# Editing an antibody Fv against a MIP18 family-like protein

The target was a MIP18 family-like domain-containing protein from unclassified Chloroflexota.

Target sequence (residues unprefixed): MAEDTTPIVSDAEKQEKVLNALQAVLDPEIGLSVIDLDLIREVVFANEEAEVKMVLTTPFCPYGPMLINQIQSVSEQAAEMPVKVTVLPDKWEAPPWLR

Starting Fv (heavy chain H:, light chain L:, each numbered sequentially): VH: QITLKESGPTLVKPTQTLTLTCTFSGFSLATEYGSDSWIRQPPGKALEWLASILEDDEKHYNPSLKSRLTVTKDTSKNQVVLTMTNMDPVDTATYYCARHPLDPSEYWGQGTLVTVSS VL: DIQMTQSPSSLSTSVGDRVTITCRASQDIDSWFAWYQQKPGKAPKLLIYDASSLLSGVASRFSGSGSGTDFTFTISSLQPEDVATYFCQQYKTTHLTFGQGTKLEIK

The two are predicted to dock like this:
Amino acid sequence: MAEDTTPIVSDAEKQEKVLNALQAVLDPEIGLSVIDLDLIREVVFANEEAEVKMVLTTPFCPYGPMLINQIQSVSEQAAEMPVKVTVLPDKWEAPPWLR
Amino acid sequence: QITLKESGPTLVKPTQTLTLTCTFSGFSLATEYGSDSWIRQPPGKALEWLASILEDDEKHYNPSLKSRLTVTKDTSKNQVVLTMTNMDPVDTATYYCARHPLDPSEYWGQGTLVTVSS
Amino acid sequence: DIQMTQSPSSLSTSVGDRVTITCRASQDIDSWFAWYQQKPGKAPKLLIYDASSLLSGVASRFSGSGSGTDFTFTISSLQPEDVATYFCQQYKTTHLTFGQGTKLEIK
Repeated sequence: MAEDTTPIVSDAEKQEKVLNALQAVLDPEIGLSVIDLDLIREVVFANEEAEVKMVLTTPFCPYGPMLINQIQSVSEQAAEMPVKVTVLPDKWEAPPWLR
Repeated sequence: QITLKESGPTLVKPTQTLTLTCTFSGFSLATEYGSDSWIRQPPGKALEWLASILEDDEKHYNPSLKSRLTVTKDTSKNQVVLTMTNMDPVDTATYYCARHPLDPSEYWGQGTLVTVSS
Repeated sequence: DIQMTQSPSSLSTSVGDRVTITCRASQDIDSWFAWYQQKPGKAPKLLIYDASSLLSGVASRFSGSGSGTDFTFTISSLQPEDVATYFCQQYKTTHLTFGQGTKLEIK
């Protein structure tokens, strides 16, 4: 019996797809990629759902909700599953090259 | 220290186009990150957001006014400019510019009263 | 768009009293919410963001609470310099909207 099995995409491969897709998402306060600014801290997979953990560049960000929605939408498309975005309480520190 | 100052006409006739300029001092738009907004306040009334220009040059406009508004940034002059077409007496207000930099702060200009009257 | 409704529209009370102002959003805005102070002839000043976080340099007698649709601003002990109009604001959406304001006076 020949059963056609499609390769299962690993969590590491899904993570790479998410991070690659997020390169196109720009921070509204700086205008650079959220990946280059190190805003995306972790991408985890559990229970057929992904979680993207991130920080904002400033504690008061009037465009934070727009950015979070963009990250969620782009990540869902890349991971092909529901994505939850969690904003961490950590303070963002600008990379040395930005200053 | 960072300061913002609105400038432009204080009296405008109905149907004319208003152009307001926000001039920044104490830093350079070319080198400092942040986003900029225009907000107005009719005398004795609530604040009304008009437009914002983000650091990636993305622009957002109040949906009820968007056909009348244009916001631009000129880093060489250290200015953000608002244009509002087809002015009407109901547009009489104090107009403010505001900047949200990276640090948890928000800077406002002193405001300029624009009166729209025949 | 999201409408912000403040209560009361004006308030007159004594130095040292506790002041409470409320604001209701027409839909759920989580904690994407701020309080501003505006003195006559001056631009608004941001006091509180994220519903309850005080901006640096803001006196500790000011506080904010709430999430979802119902928000509260409190001055624990009114001081003479707190005479102003207070505004709430939502920033859940890119169409920023403000409350109509609460004028605070001292008896």

All structures and binding effects described here were computed by a prediction model, and none was measured in a laboratory.

## Aromatic contacts and neighboring loops

Round 1 combined H:Asp56 to Leu, L:Trp32 to Thr and L:Tyr49 to Leu, and predicted affinity decreased sharply. L:Trp32 had covered Gly64, Pro65 and Ile68, while L:Tyr49 lay against Pro59 and Phe60. The variant could not be placed reliably, so lost aromatic surface was only a plausible cause.

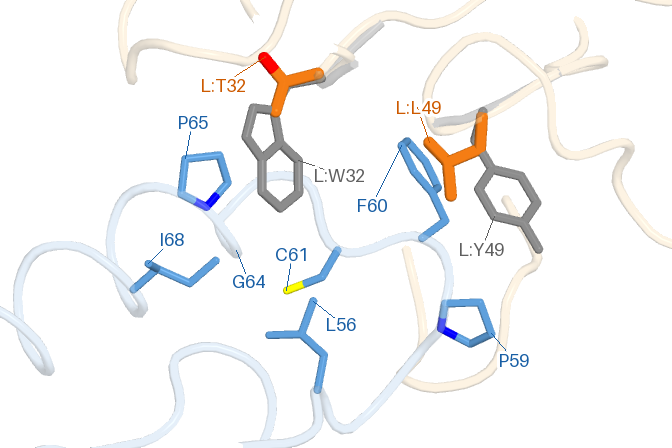
L:Trp32 to Thr and L:Tyr49 to Leu overlaid on the earlier pose near Phe60 and Pro65, with old side chains gray, new ones orange and target residues blue. In every panel, a dashed line is a polar contact in that particular model; a bond that most other predictions lack is treated as absent in the text.

In round 2, H:Tyr33 to Gly was strongly disfavored by the calculation. The ring had rested on Ile30 and Leu98, and no dependable pose emerged without it. Glycine probably left this hydrophobic patch uncovered and may have loosened CDR-H1.

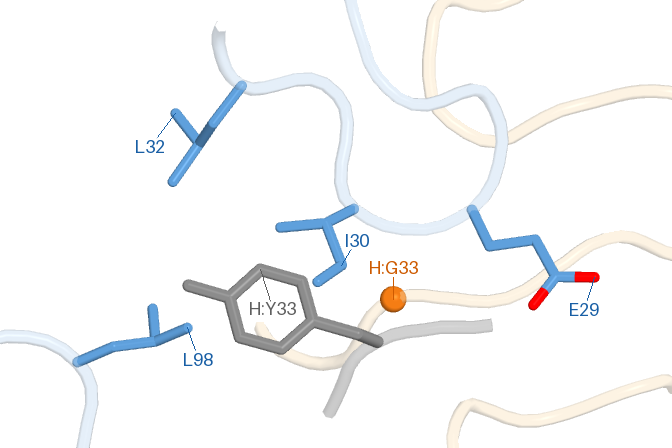
H:Tyr33 to Gly beside Ile30 and Leu98.

Round 3 tried H:Tyr33 to Leu, H:Ser35 to Gln and H:Asp103 to Gly, with a large negative predicted effect. The serine had only grazed Glu29 and Tyr63, and the aspartate Thr58. The missing tyrosine ring was again a suspect, but the new pose was too uncertain to interpret.

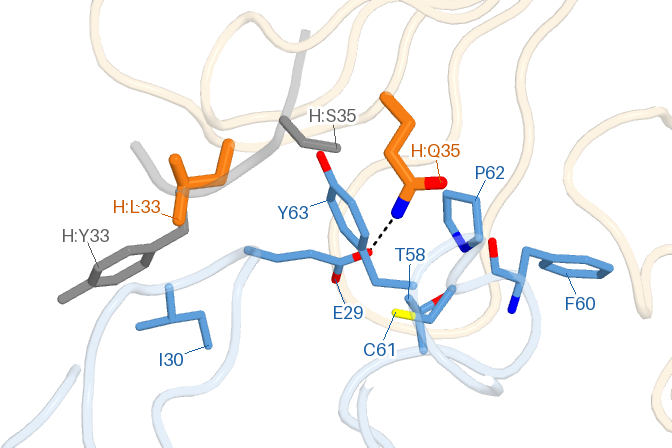
H:Tyr33 to Leu and H:Ser35 to Gln near Glu29, Ile30 and Tyr63.

Together, H:Leu54 to Pro, H:Glu55 to Gln and H:His60 to Phe were predicted to be harmless in round 4. Proline kept the contacts with Pro28 and Tyr63, glutamine kept the backbone hydrogen bond to Pro28, and phenylalanine added packing against Tyr63 and Met66. With no net gain, the starting design remained the running best.

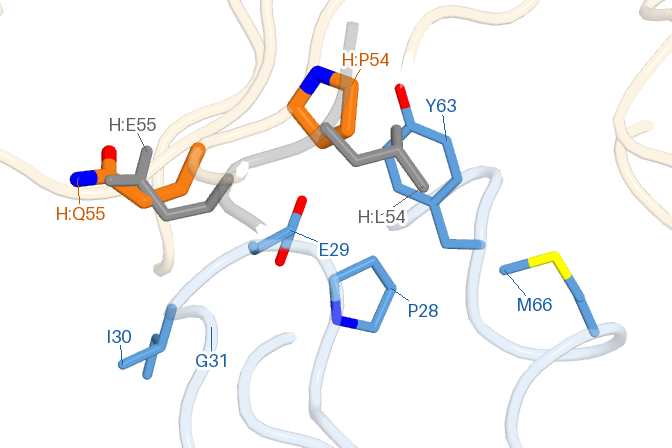
H:Leu54 to Pro and H:Glu55 to Gln near Pro28, Glu29 and Tyr63.

Round 5 made H:His60 to Met, H:Asp103 to His and L:Trp32 to Ile, a set predicted to be very harmful. Of the replaced residues, only the tryptophan had made substantial contact. Isoleucine may have been too small to cover the helix around Pro65, though no trustworthy pose was available to check this.

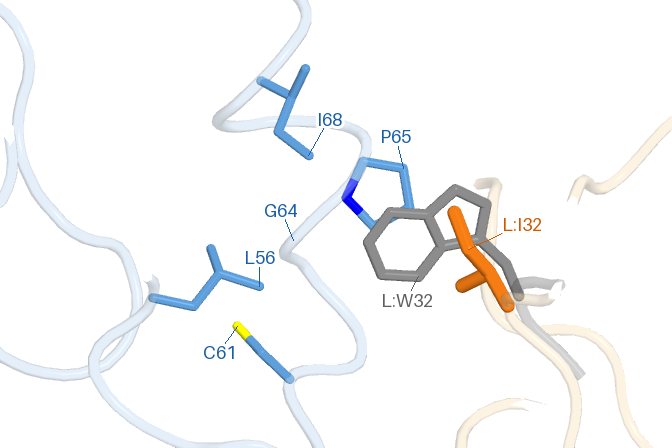
L:Trp32 to Ile overlaid on the earlier pose near Gly64, Pro65 and Ile68.

## CDR-H2 and CDR-H3 at the target loops

With H:Asp56 to Ala in round 6, predicted affinity increased, and the variant became the running best. Aspartate had brushed Leu26, Pro28 and Gly31, and alanine merely brushed Leu26 and Gly31. No new contact explained the gain. Removing a negative charge near the acidic Asp27 and Glu29 may have helped.

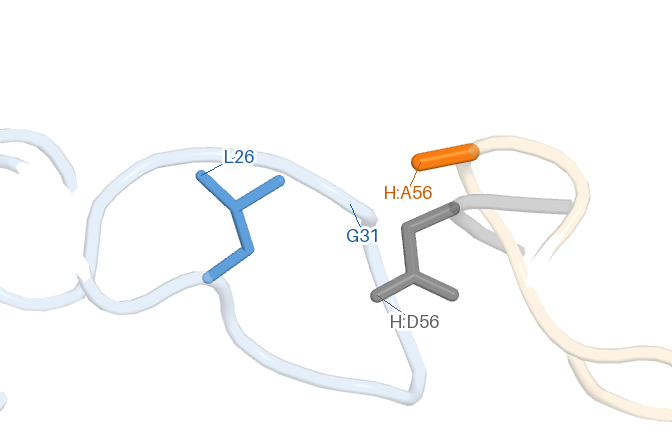
H:Asp56 to Ala beside Leu26 and Gly31.

Round 7 introduced H:Tyr33 to Leu, H:Glu55 to His and H:Pro104 to Phe, which the calculation strongly disfavored. Leucine still met Ile30 and Leu98, and phenylalanine reached Lys91 as well as Pro59. However, the backbone hydrogen bond at H:His55 moved from Pro28 to Glu29, while H:Gly34 lost its bond to Glu29 and H:Leu102 its bond to Thr58. The added packing apparently could not offset this disruption.

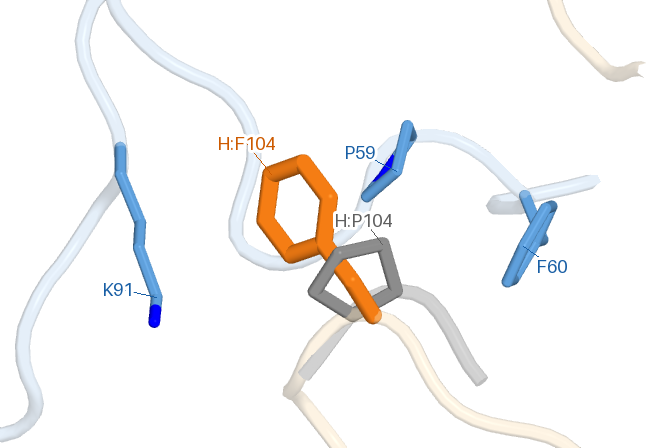
H:Pro104 to Phe near Pro59, Phe60 and Lys91, with the old binder overlaid on the new pose.

For H:Leu54 to Pro, H:Ala56 to Asn and L:Ser52 to Thr in round 8, the predicted effect was negative. H:Asn56 gained packing and a backbone hydrogen bond with Pro28, but H:Ser52 lost its hydrogen bond to Tyr63. The light-chain position made no lasting contact before or after.

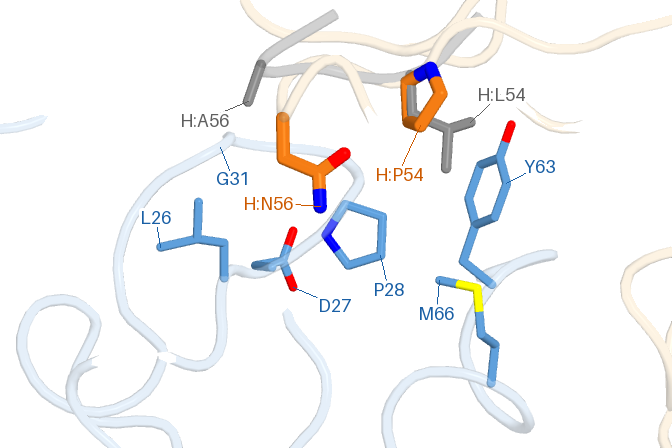
H:Leu54 to Pro and H:Ala56 to Asn near Pro28 and Tyr63.

Round 9 tested H:Leu54 to Pro alone, and predicted affinity decreased. Proline still touched Pro28 and Tyr63, and H:Ala56 gained a backbone bond to Pro28, but the bond from H:Ser52 to Tyr63 vanished again. The rigid ring may have reshaped CDR-H2. Its tolerance in round 4 suggested that the cost depended on neighboring residues.

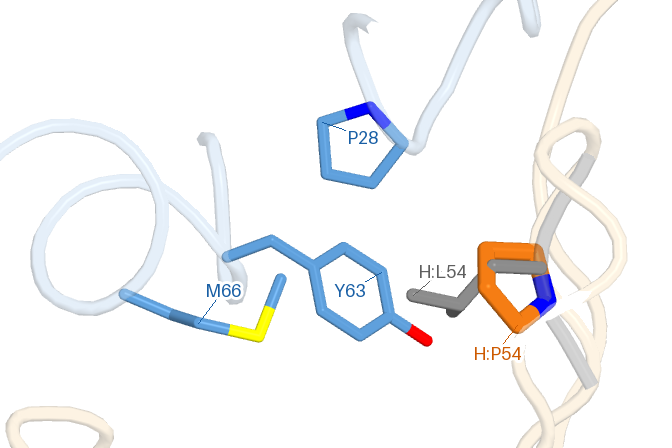
H:Leu54 to Pro beside Pro28, Tyr63 and Met66.

Round 10 combined H:Glu55 to Ala, H:Pro101 to Gln and H:Glu106 to Val, and predicted affinity increased greatly. Alanine preserved the backbone bond to Pro28 and the contacts with Glu29 and Ile30. Valine settled against Phe60, which glutamate had scarcely reached, while glutamine made no persistent contact. H:His100 gained hydrogen bonds to Glu29 and the Phe60 backbone, and H:Leu102 gained packing against Thr58. Trading acidic for nonpolar side chains plausibly suited these acidic and hydrophobic loops. All three edits joined H:Ala56 in the running best.

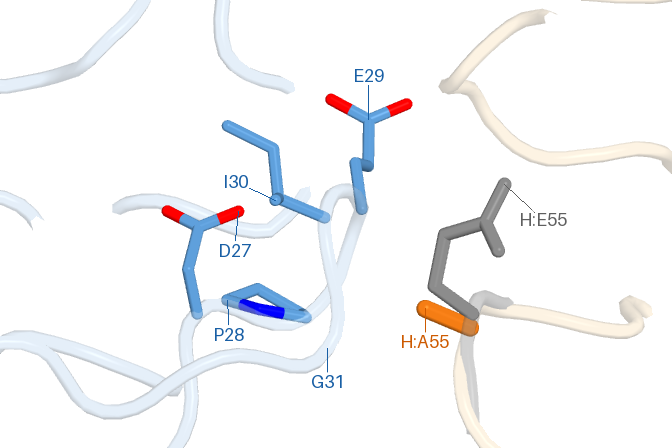
H:Glu55 to Ala beside Pro28, Glu29 and Ile30.

## Around Glu29, Phe60 and Tyr63

In round 11, the framework edit L:Tyr49 to Ile was predicted to be harmful. Isoleucine still contacted Pro59 and Phe60, but H:Pro104 lost its packing against Phe60. The flat tyrosine ring probably supported this cluster better than a branched side chain.

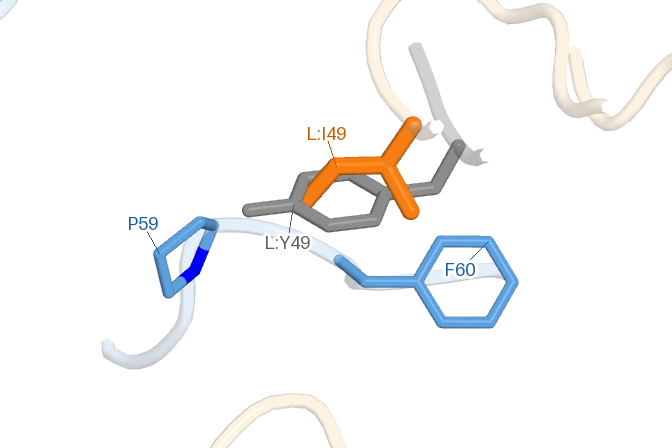
L:Tyr49 to Ile beside Pro59 and Phe60.

Round 12 brought H:Gly34 to Arg, H:Leu54 to Ile and H:Ala55 to Ile, with a strongly negative predicted effect. H:Ile54 retained leucine's partners, but H:Arg34 lost the backbone bond to Glu29, H:Ile55 lost the one to Pro28, and H:Tyr33 left Leu98. Added bulk may have held the backbones apart.

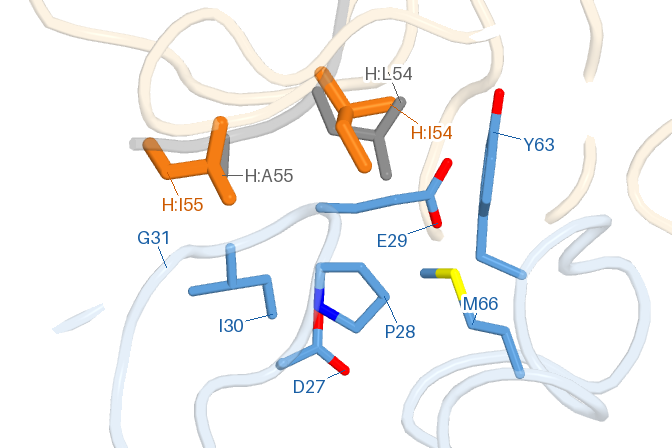
H:Ala55 to Ile and H:Leu54 to Ile near Pro28, Gly31 and Tyr63.

H:Gly34 to Ser, in round 13, was disfavored by the calculation. Serine kept the backbone bond to Glu29 and added a side-chain bond to it, so the contacts did not explain the loss. The loop may have preferred a backbone shape most accessible to glycine.

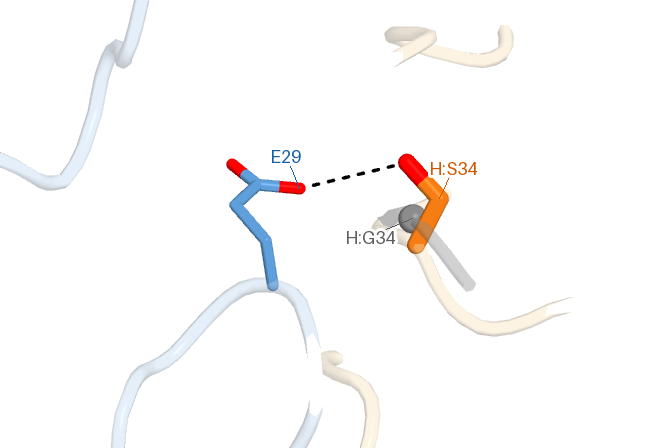
H:Gly34 to Ser beside Glu29.

Round 14 made the reversion H:Ala55 to Glu, and predicted affinity decreased. Contacts with Pro28, Glu29 and Ile30 were unchanged, leaving repulsion from the acidic loop a likely explanation. This isolated a contribution from alanine, without showing that it accounted for the whole gain in round 10.

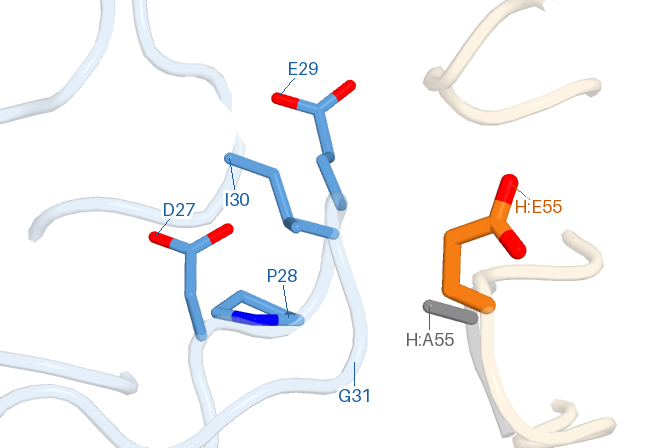
H:Ala55 to Glu near Asp27, Pro28 and Glu29.

In round 15, H:Leu54 to Trp was predicted to be very harmful. Tryptophan kept Pro28 and Tyr63 and also reached Met66, while H:Ser37 gained a hydrogen bond to Tyr63. These extra contacts did not account for the result, although the large ring may have strained the fit.

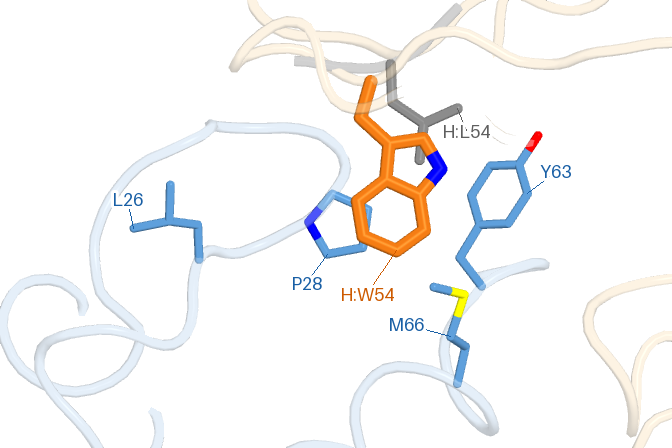
H:Leu54 to Trp beside Pro28, Tyr63 and Met66.

After H:Gly34 to Ala, H:Ser52 to Tyr and H:Leu54 to Ile in round 16, predicted affinity decreased steeply. Tyrosine replaced the hydrogen bond to Tyr63 with packing against Pro62 and Tyr63. H:Ile54 lost Pro28, and the backbone bonds from H:Ala34 to Glu29 and H:Ala55 to Pro28 were absent. The binder seemed to gain contact around Tyr63 at the expense of the Glu29 loop.

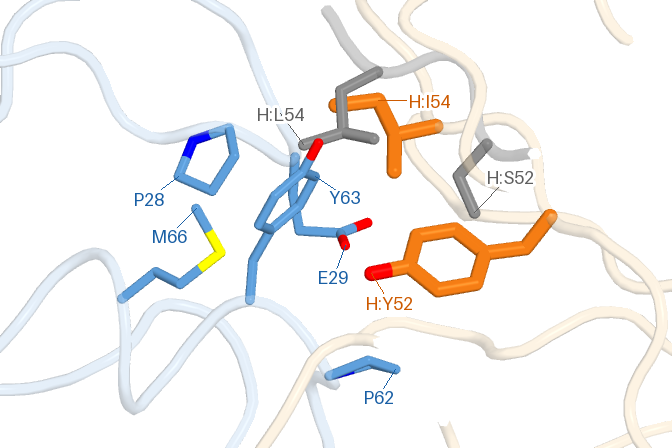
H:Leu54 to Ile and H:Ser52 to Tyr near Pro28, Pro62 and Tyr63.

Round 17 tried H:Ser52 to Gly, H:Pro104 to Asn and L:Tyr91 to Ile, and the predicted effect was negative. Asparagine added hydrogen bonds to Thr58 and the Phe60 backbone. Meanwhile, glycine gave up the bond to Tyr63, isoleucine lost Cys61, and H:Leu102 lost its packing against Thr58. No single edit could be blamed.

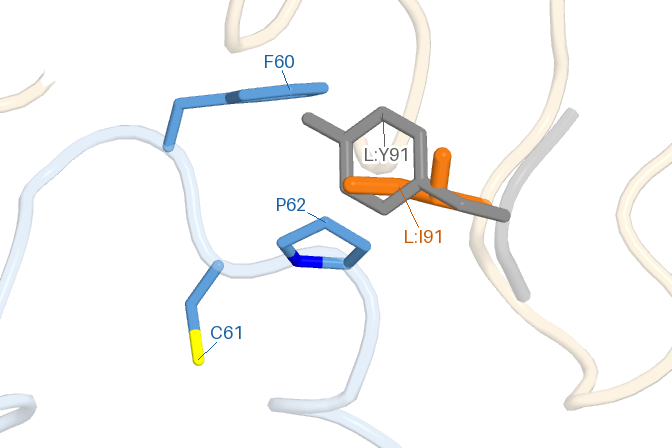
L:Tyr91 to Ile beside Phe60, Cys61 and Pro62.

## The whole interface

The overall best design came from round 10 and carried H:Glu55 to Ala, H:Asp56 to Ala, H:Pro101 to Gln and H:Glu106 to Val. Its interface was confidently modelled, and the calculation strongly favored it over the start.

Final Fv: VH: QITLKESGPTLVKPTQTLTLTCTFSGFSLATEYGSDSWIRQPPGKALEWLASILAADEKHYNPSLKSRLTVTKDTSKNQVVLTMTNMDPVDTATYYCARHQLDPSVYWGQGTLVTVSS VL: DIQMTQSPSSLSTSVGDRVTITCRASQDIDSWFAWYQQKPGKAPKLLIYDASSLLSGVASRFSGSGSGTDFTFTISSLQPEDVATYFCQQYKTTHLTFGQGTKLEIK

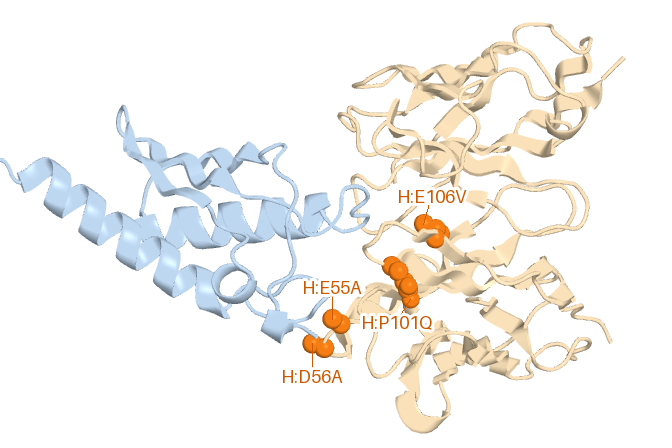
The final complex, with the target pale blue, the binder pale orange and side chains that differ from the start as orange spheres.

The predictions favored close backbone pairing with the target's acidic loop, through H:Gly34 to Glu29 and H:Ala55 to Pro28. Small, uncharged side chains suited H:Ala55 and H:Ala56, while the polar H:Ser35 and H:His100 hydrogen-bonded to Glu29. At Tyr63, the preferred partners were the small hydroxyl-bearing H:Ser52 and the medium-sized hydrophobic H:Leu54.

They also favored aromatic cover for the nonpolar patches: H:Tyr33 over Ile30 and Leu98, L:Trp32 around Pro65, and L:Tyr49 and L:Tyr91 around Phe60, alongside H:Pro104 and H:Val106. Of these positions, only H:Tyr33 and L:Tyr49 were tested singly.

The calculations argued against acidic residues facing the Glu29 loop, replacing H:Gly34, putting proline or tryptophan in place of H:Leu54, and trimming the aromatic contacts. Extra contacts did not raise predicted affinity when existing hydrogen bonds were lost in exchange.